Student: How does an antibody grip a site where exposed strand backbone and small greasy patches lie among charges of both signs?

Tutor: It has to satisfy the backbone, cover the hydrocarbon and accommodate each charge, all at once. That is the problem posed by this STAS domain-containing protein from an Acidobacteriota bacterium. The structures and binding effects here are computed, not measured, so they may be mistaken.

Student: The target sequence is MSRQDKERKLRLSLETRVTEDVTVICCKGRIAYGAEAAALSGEFAELAPQIRRVVIDLTGVELIDAAGLGALISVALTAQASQCSVTLAAPGGLIRQLLELTRLTSVFELYPTLDAATVASRGQAA

The starting antibody Fv is VH: QVQLVQSGGGLVQPGGSLRVSCAASGFIFNSRVMDWVRQAPGKGFEWVGRSRSKAKKYTTEYAASVRGRFTISRHTSEDLLYLELNTVKTEDTAVYFCARNIVTYDVDGNEYFTPHIWGQGTMVTVSS VL: DIQMTQSPSSVSASVGDRVIITCRASQGIDEDLAWYQQKPGRAPRLLIYDAETLDSGVPSRFSGRGSGTEFTLTINSLQPEDFATYYCQQAYSLPLTFGGGTKVEIK

I'll use H: and L: for its heavy and light chains, numbering sequentially along each, and leave target residues unprefixed. Where does it sit?

Tutor: The heavy-chain loop CDR-H3 runs along a target strand, making backbone hydrogen bonds with Leu12 and Leu14. CDR-H1 lies near Val18 and Leu47, while acidic light-chain residues surround Arg11. Each mutant is compared with the baseline, the best design so far.

Student: Take H:D106E+L:D30Y+L:D55Y. What do those aspartates do?

Tutor: They make only glancing contacts: H:Asp106 with Arg11 and Glu36, L:Asp30 with Arg11, and L:Asp55 with Lys28. Predicted binding is much weaker, and no reliable complex emerges. Removing acids near basic residues may cost attraction, but the three effects can't be separated.

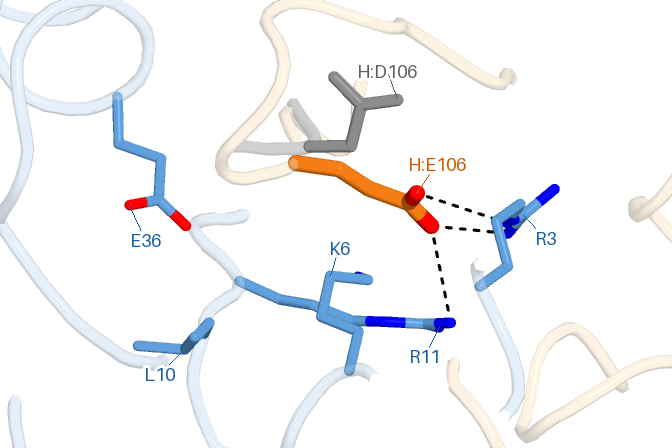
H:D106E is shown near target Arg11 and Glu36, with the old side chain gray, the new one orange and target residues blue. Throughout, dashed lines are the polar contacts of just the one model drawn; the discussion ignores those that don't recur across predictions.

Student: What about H:T104I+H:H116Q?

Tutor: Both are in CDR-H3, where H:Thr104 rests against Arg11 and H:His116 against Glu15. This pair strengthens predicted binding and becomes the baseline. H:Ile104 touches Ser13 as well as Arg11, and H:Gln116 hydrogen-bonds to Glu15. Extra packing and a well-placed amide plausibly outweigh the loss of L:Glu31's salt bridge to Arg11 and L:Glu52's packing against Lys9, though neither mutation can claim the credit alone.

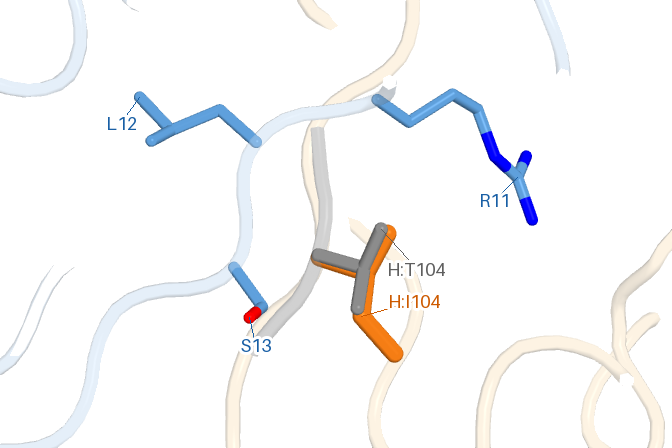
H:T104I is shown with target Arg11, Leu12 and Ser13.

Student: And H:V103L+H:D106Y, in the same loop?

Tutor: H:Val103 lies against Leu14 and pairs with its backbone, while H:Asp106 skims Arg11 and Glu36. The prediction is far weaker binding, with no dependable placement of the antibody. Valine's branching suits a strand, so leucine may disturb the pairing. However, both mutants that replace H:Asp106 fare badly, so that aspartate could be shaping the loop.

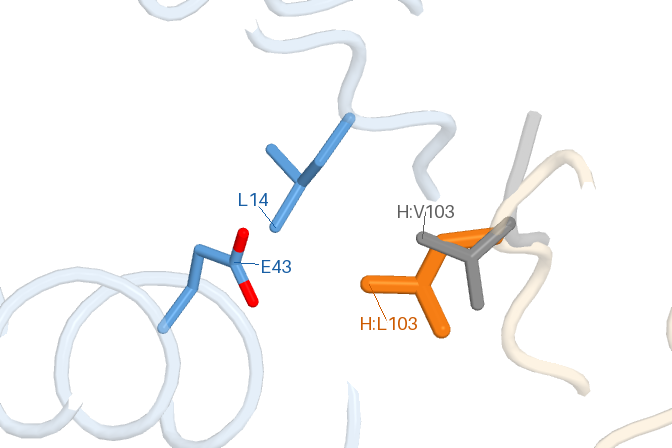
H:V103L appears beside target Leu14 and Glu43.

Student: How does H:G109S+L:S56A fare?

Tutor: H:Gly109 in CDR-H3 grazes Ala35, and L:Ser56 in CDR-L2 hydrogen-bonds to Lys28. Predicted binding weakens sharply, and the complex is too uncertain to read. Alanine lacks the serine hydroxyl, and glycine permits backbone turns that strain other residues, so either mutation could be responsible.

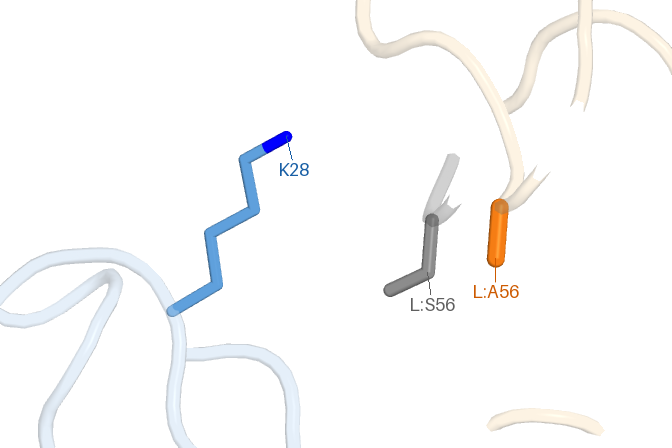
L:S56A is drawn with target Lys28.

Student: What does H:Y105R do by itself?

Tutor: H:Tyr105 pairs with the backbone of Leu12, lies against Leu14 and Ala39, and hydrogen-bonds to Glu43. With arginine, predicted binding is much weaker and no trustworthy arrangement is found. Arginine could in principle pair with Glu43, but it is probably a poor substitute for a flat ring filling the hydrophobic space between strand and helix.

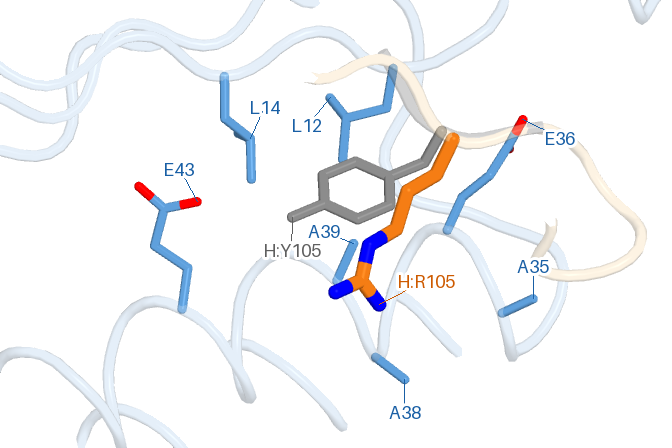
H:Y105R is shown among target Leu12, Leu14, Ala39 and Glu43.

Student: Over on the light chain, what about L:E52F?

Tutor: In the baseline, this CDR-L2 glutamate only brushes Lys9. Predicted binding is essentially unchanged, so the baseline stays. The phenylalanine settles against Leu10, but H:Tyr105 loses its hydrogen bond to Glu43, and the two may offset each other.

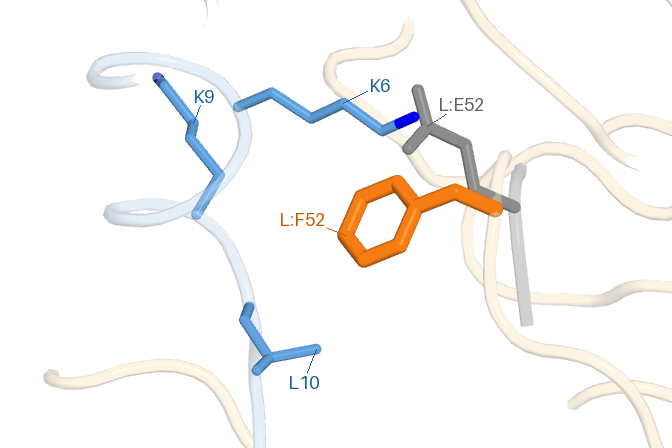
L:E52F appears with target Lys6, Lys9 and Leu10.

Student: And L:D32R?

Tutor: L:Asp32, in CDR-L1, forms a salt bridge with Arg11. Reversing its charge makes predicted binding weaker. The new arginine sits close to Arg11, so repulsion likely replaces attraction, and H:Ile104 also slips away from Ser13.

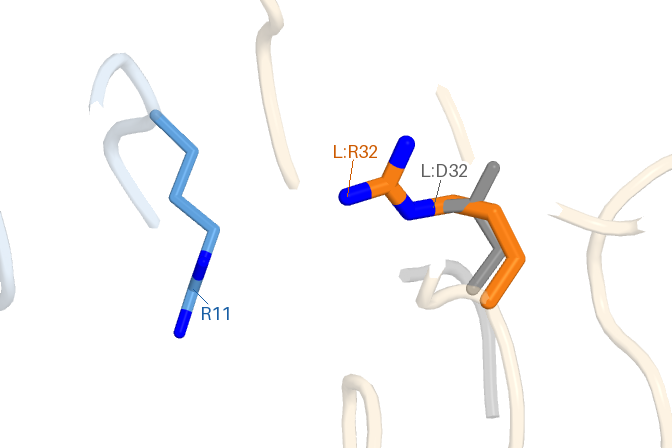
L:D32R is drawn beside target Arg11.

Student: What happens with H:V107E?

Tutor: H:Val107, in CDR-H3, hydrogen-bonds through its backbone to Glu36. Here predicted binding is much stronger, and the mutant becomes the baseline. Glutamate keeps that bond and lies against Tyr33. Its methylenes may cover the ring while its carboxylate stays exposed at a polar edge, though these contacts hardly explain so large a gain.

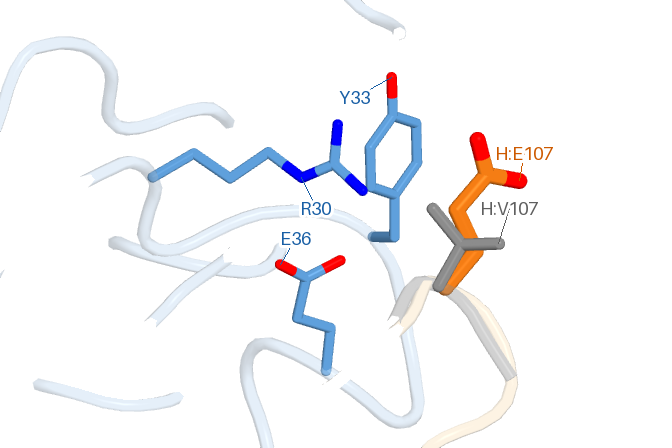
H:V107E is shown with target Arg30, Tyr33 and Glu36.

Student: What about H:A55D, in CDR-H2?

Tutor: The alanine is just within reach of Glu46. There is no appreciable change in predicted binding, and the mutation isn't kept. Aspartate touches Glu46 more fully but brings like charges together, while L:Thr53 gains contact with Leu10. Added contact and repulsion may roughly cancel.

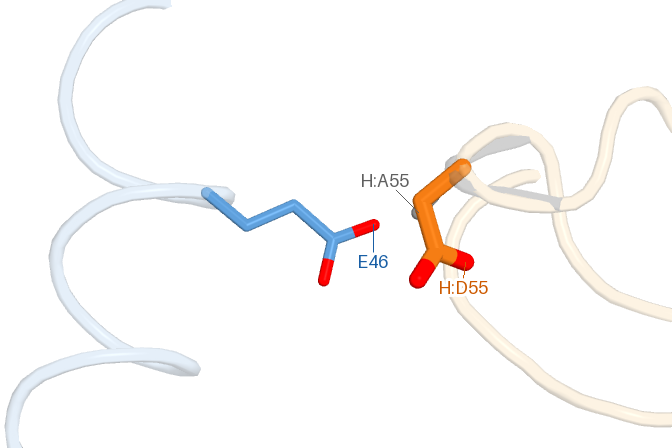
H:A55D appears next to target Glu46.

Student: How about H:I28Y+H:Y112L+L:L54F?

Tutor: H:Ile28 in CDR-H1 sits against Val18 and Leu47, H:Tyr112 grazes Arg11, and the backbone of L:Leu54 hydrogen-bonds to Lys28. Predicted binding comes out far weaker. Yet H:Tyr28 keeps the old contacts, reaches Gln50 and Ile51, and hydrogen-bonds to Thr23, while the other two positions touch what they did before. H:Val103 does lose its packing against Leu14, so added bulk at the edge may unseat the central loop, though no single mutation can be blamed.

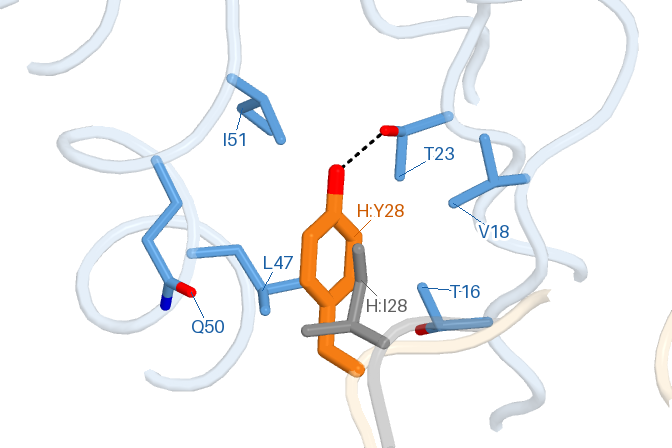
H:I28Y is drawn among target Val18, Thr23, Leu47, Gln50 and Ile51.

Student: And H:S31Y+H:S53D+L:E31T?

Tutor: H:Ser31 in CDR-H1 only skirts Glu46 and Leu47, H:Ser53 has no consistent target contact, and L:Glu31 now just brushes Arg11. Stronger binding is predicted, and all three mutations enter the baseline. H:Tyr31 lies along the helix at Glu46, Leu47 and Gln50, hydrogen-bonding to Gln50. L:Thr31 hydrogen-bonds to Arg11, L:Thr53 gains contact with Leu10 and Lys28, and H:Asp53 stays clear of the target. A ring with a polar tip suits that partly greasy helix, but its share of the gain is unknown.

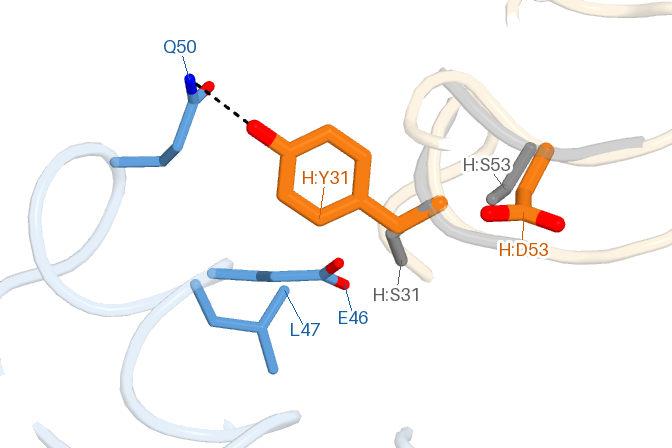
H:S31Y and H:S53D are shown with target Glu46, Leu47 and Gln50.

Student: What does L:E52I+L:T53I+L:S56W do to CDR-L2?

Tutor: L:Glu52 is marginally in touch with Leu10, L:Thr53 rests on Leu10 and Lys28, and L:Ser56 hydrogen-bonds to Lys28. The mutant is much weaker in predicted binding. L:Ile52 reaches Arg8, but L:Ile53 and L:Trp56 scarcely meet Lys28, and the bond from H:Tyr105 to Glu43 disappears. The surface around this lysine seems to prefer small polar partners, which also fits the earlier mutant containing L:S56A.

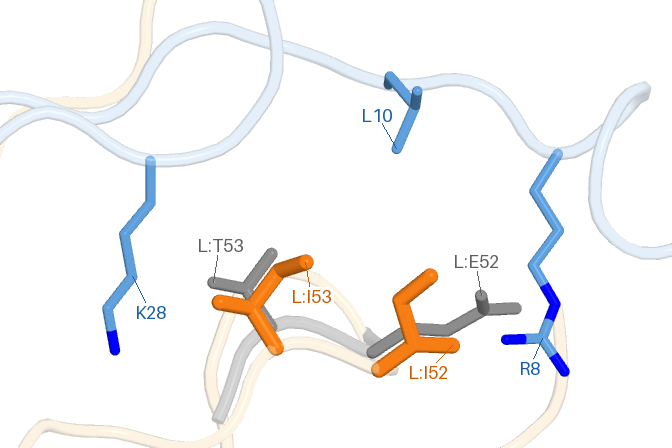
L:T53I and L:E52I appear with target Arg8, Leu10 and Lys28.

Student: What about swapping one hydrophobic residue for another, H:I102M?

Tutor: H:Ile102 in CDR-H3 spans Ser13, Leu14 and Glu15. Methionine makes predicted binding far weaker. It retains only a faint contact with Leu14, and L:Thr53 comes away from Lys28. Shape apparently matters here: a compact, branched side chain covers the strand in a way a flexible one doesn't.

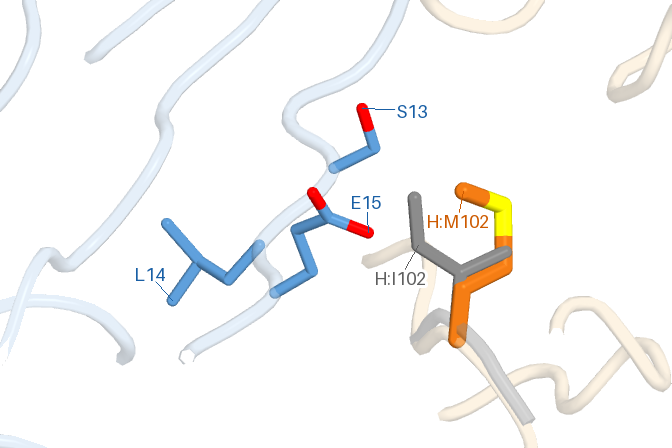
H:I102M is drawn against target Ser13, Leu14 and Glu15.

Student: And H:Y58F+H:E107D?

Tutor: H:Tyr58 in CDR-H2 makes no lasting target contact. In the current baseline, H:Glu107 touches Tyr33, keeps its backbone bond to Glu36 and forms a salt bridge with Arg3, despite lying near Glu7. Predicted binding drops steeply. Aspartate keeps only the Tyr33 contact, and H:Phe58 remains off the target. Elsewhere, H:Ile104 regains Ser13, but L:Thr53 leaves Leu10 and Lys28. The shorter acid probably lacks the reach, although an indirect effect of H:Y58F can't be excluded.

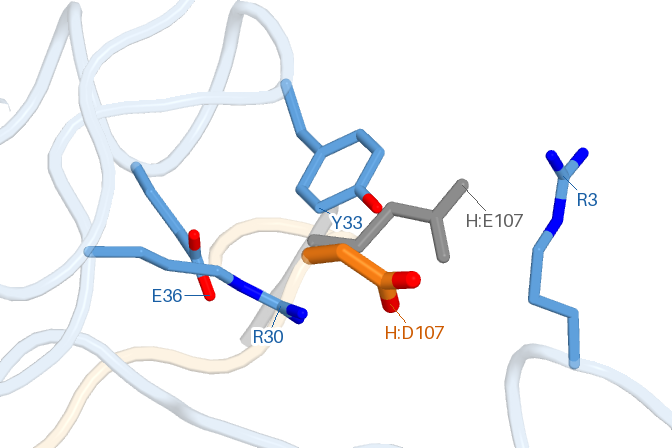
H:E107D is shown with target Arg3, Arg30, Tyr33 and Glu36.

Student: How does H:I104A+H:Y105V+H:Y112W turn out?

Tutor: H:Ile104 rests on Arg11, which H:Tyr112 only grazes. H:Tyr105 contacts Leu12, Leu14 and Ala39 and hydrogen-bonds to Glu43. Much weaker binding is predicted. H:Ala104 touches Arg11 and Ser13, H:Trp112 leans on Arg11, and the light chain gains contacts with Arg8 while losing the bond from L:Thr31 to Arg11. H:Val105 keeps the backbone pairing and Ala39, but gives up Glu43 and the packing against both leucines. Losing the ring is a likely cause, consistent with H:Y105R, though this mutant doesn't isolate it.

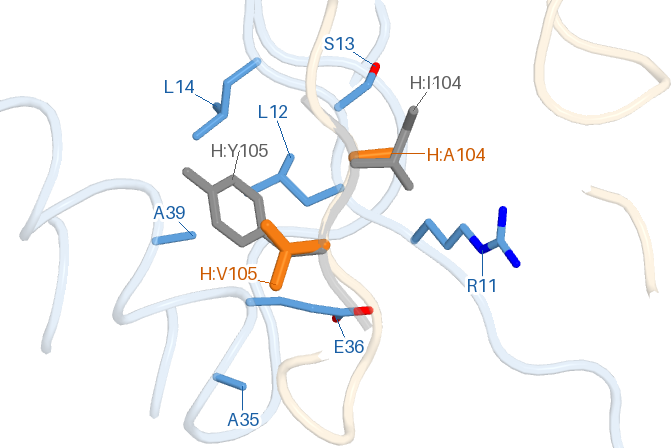
H:Y105V and H:I104A appear with target Arg11, Leu12, Ser13, Leu14 and Ala39.

Student: Which design is best overall?

Tutor: The one carrying H:S31Y+H:S53D+H:T104I+H:V107E+H:H116Q+L:E31T. Its predicted binding is much stronger than that of the starting antibody, and its interface is modelled with confidence.

Its sequence is VH: QVQLVQSGGGLVQPGGSLRVSCAASGFIFNYRVMDWVRQAPGKGFEWVGRSRDKAKKYTTEYAASVRGRFTISRHTSEDLLYLELNTVKTEDTAVYFCARNIVIYDEDGNEYFTPQIWGQGTMVTVSS VL: DIQMTQSPSSVSASVGDRVIITCRASQGIDTDLAWYQQKPGRAPRLLIYDAETLDSGVPSRFSGRGSGTEFTLTINSLQPEDFATYYCQQAYSLPLTFGGGTKVEIK

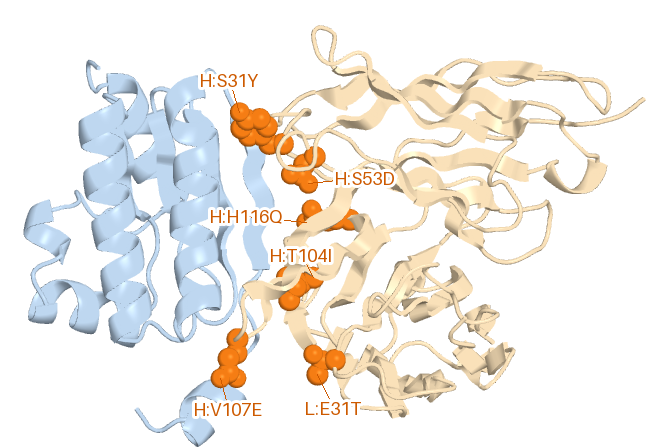
The whole final complex is shown with the target pale blue, the binder pale orange and the side chains that differ from the start as orange spheres.

Student: So what does this target want from a binder?

Tutor: The predictions favor a CDR-H3 that pairs with the backbone of Leu12 and Leu14, with branched H:Ile102 and H:Val103 covering the strand and H:Tyr105 reaching across to Ala39 and Glu43. The clearest single gain comes from H:Glu107, a long acid beside Tyr33 that can reach Arg3.

Around that core, the favored design matches charges: L:Asp32 and L:Asp50 with Arg11, H:Arg100 with Glu15, and H:Arg32 with Glu43. It offers Lys28 the small polar L:Thr53 and L:Ser56. H:Tyr31 on the helix, H:Ile104 and L:Thr31 at Arg11, and H:Gln116 at Glu15 are supported only as parts of combinations.

The predictions argue against a positive charge facing Arg11, methionine in place of H:Ile102, losing the H:Tyr105 ring, and probably shortening H:Glu107 or placing greasy bulk against Lys28. They also suggest caution with lightly touching loop residues such as H:Asp106 and H:Gly109, and with extra edge contacts that come at the expense of the central strand.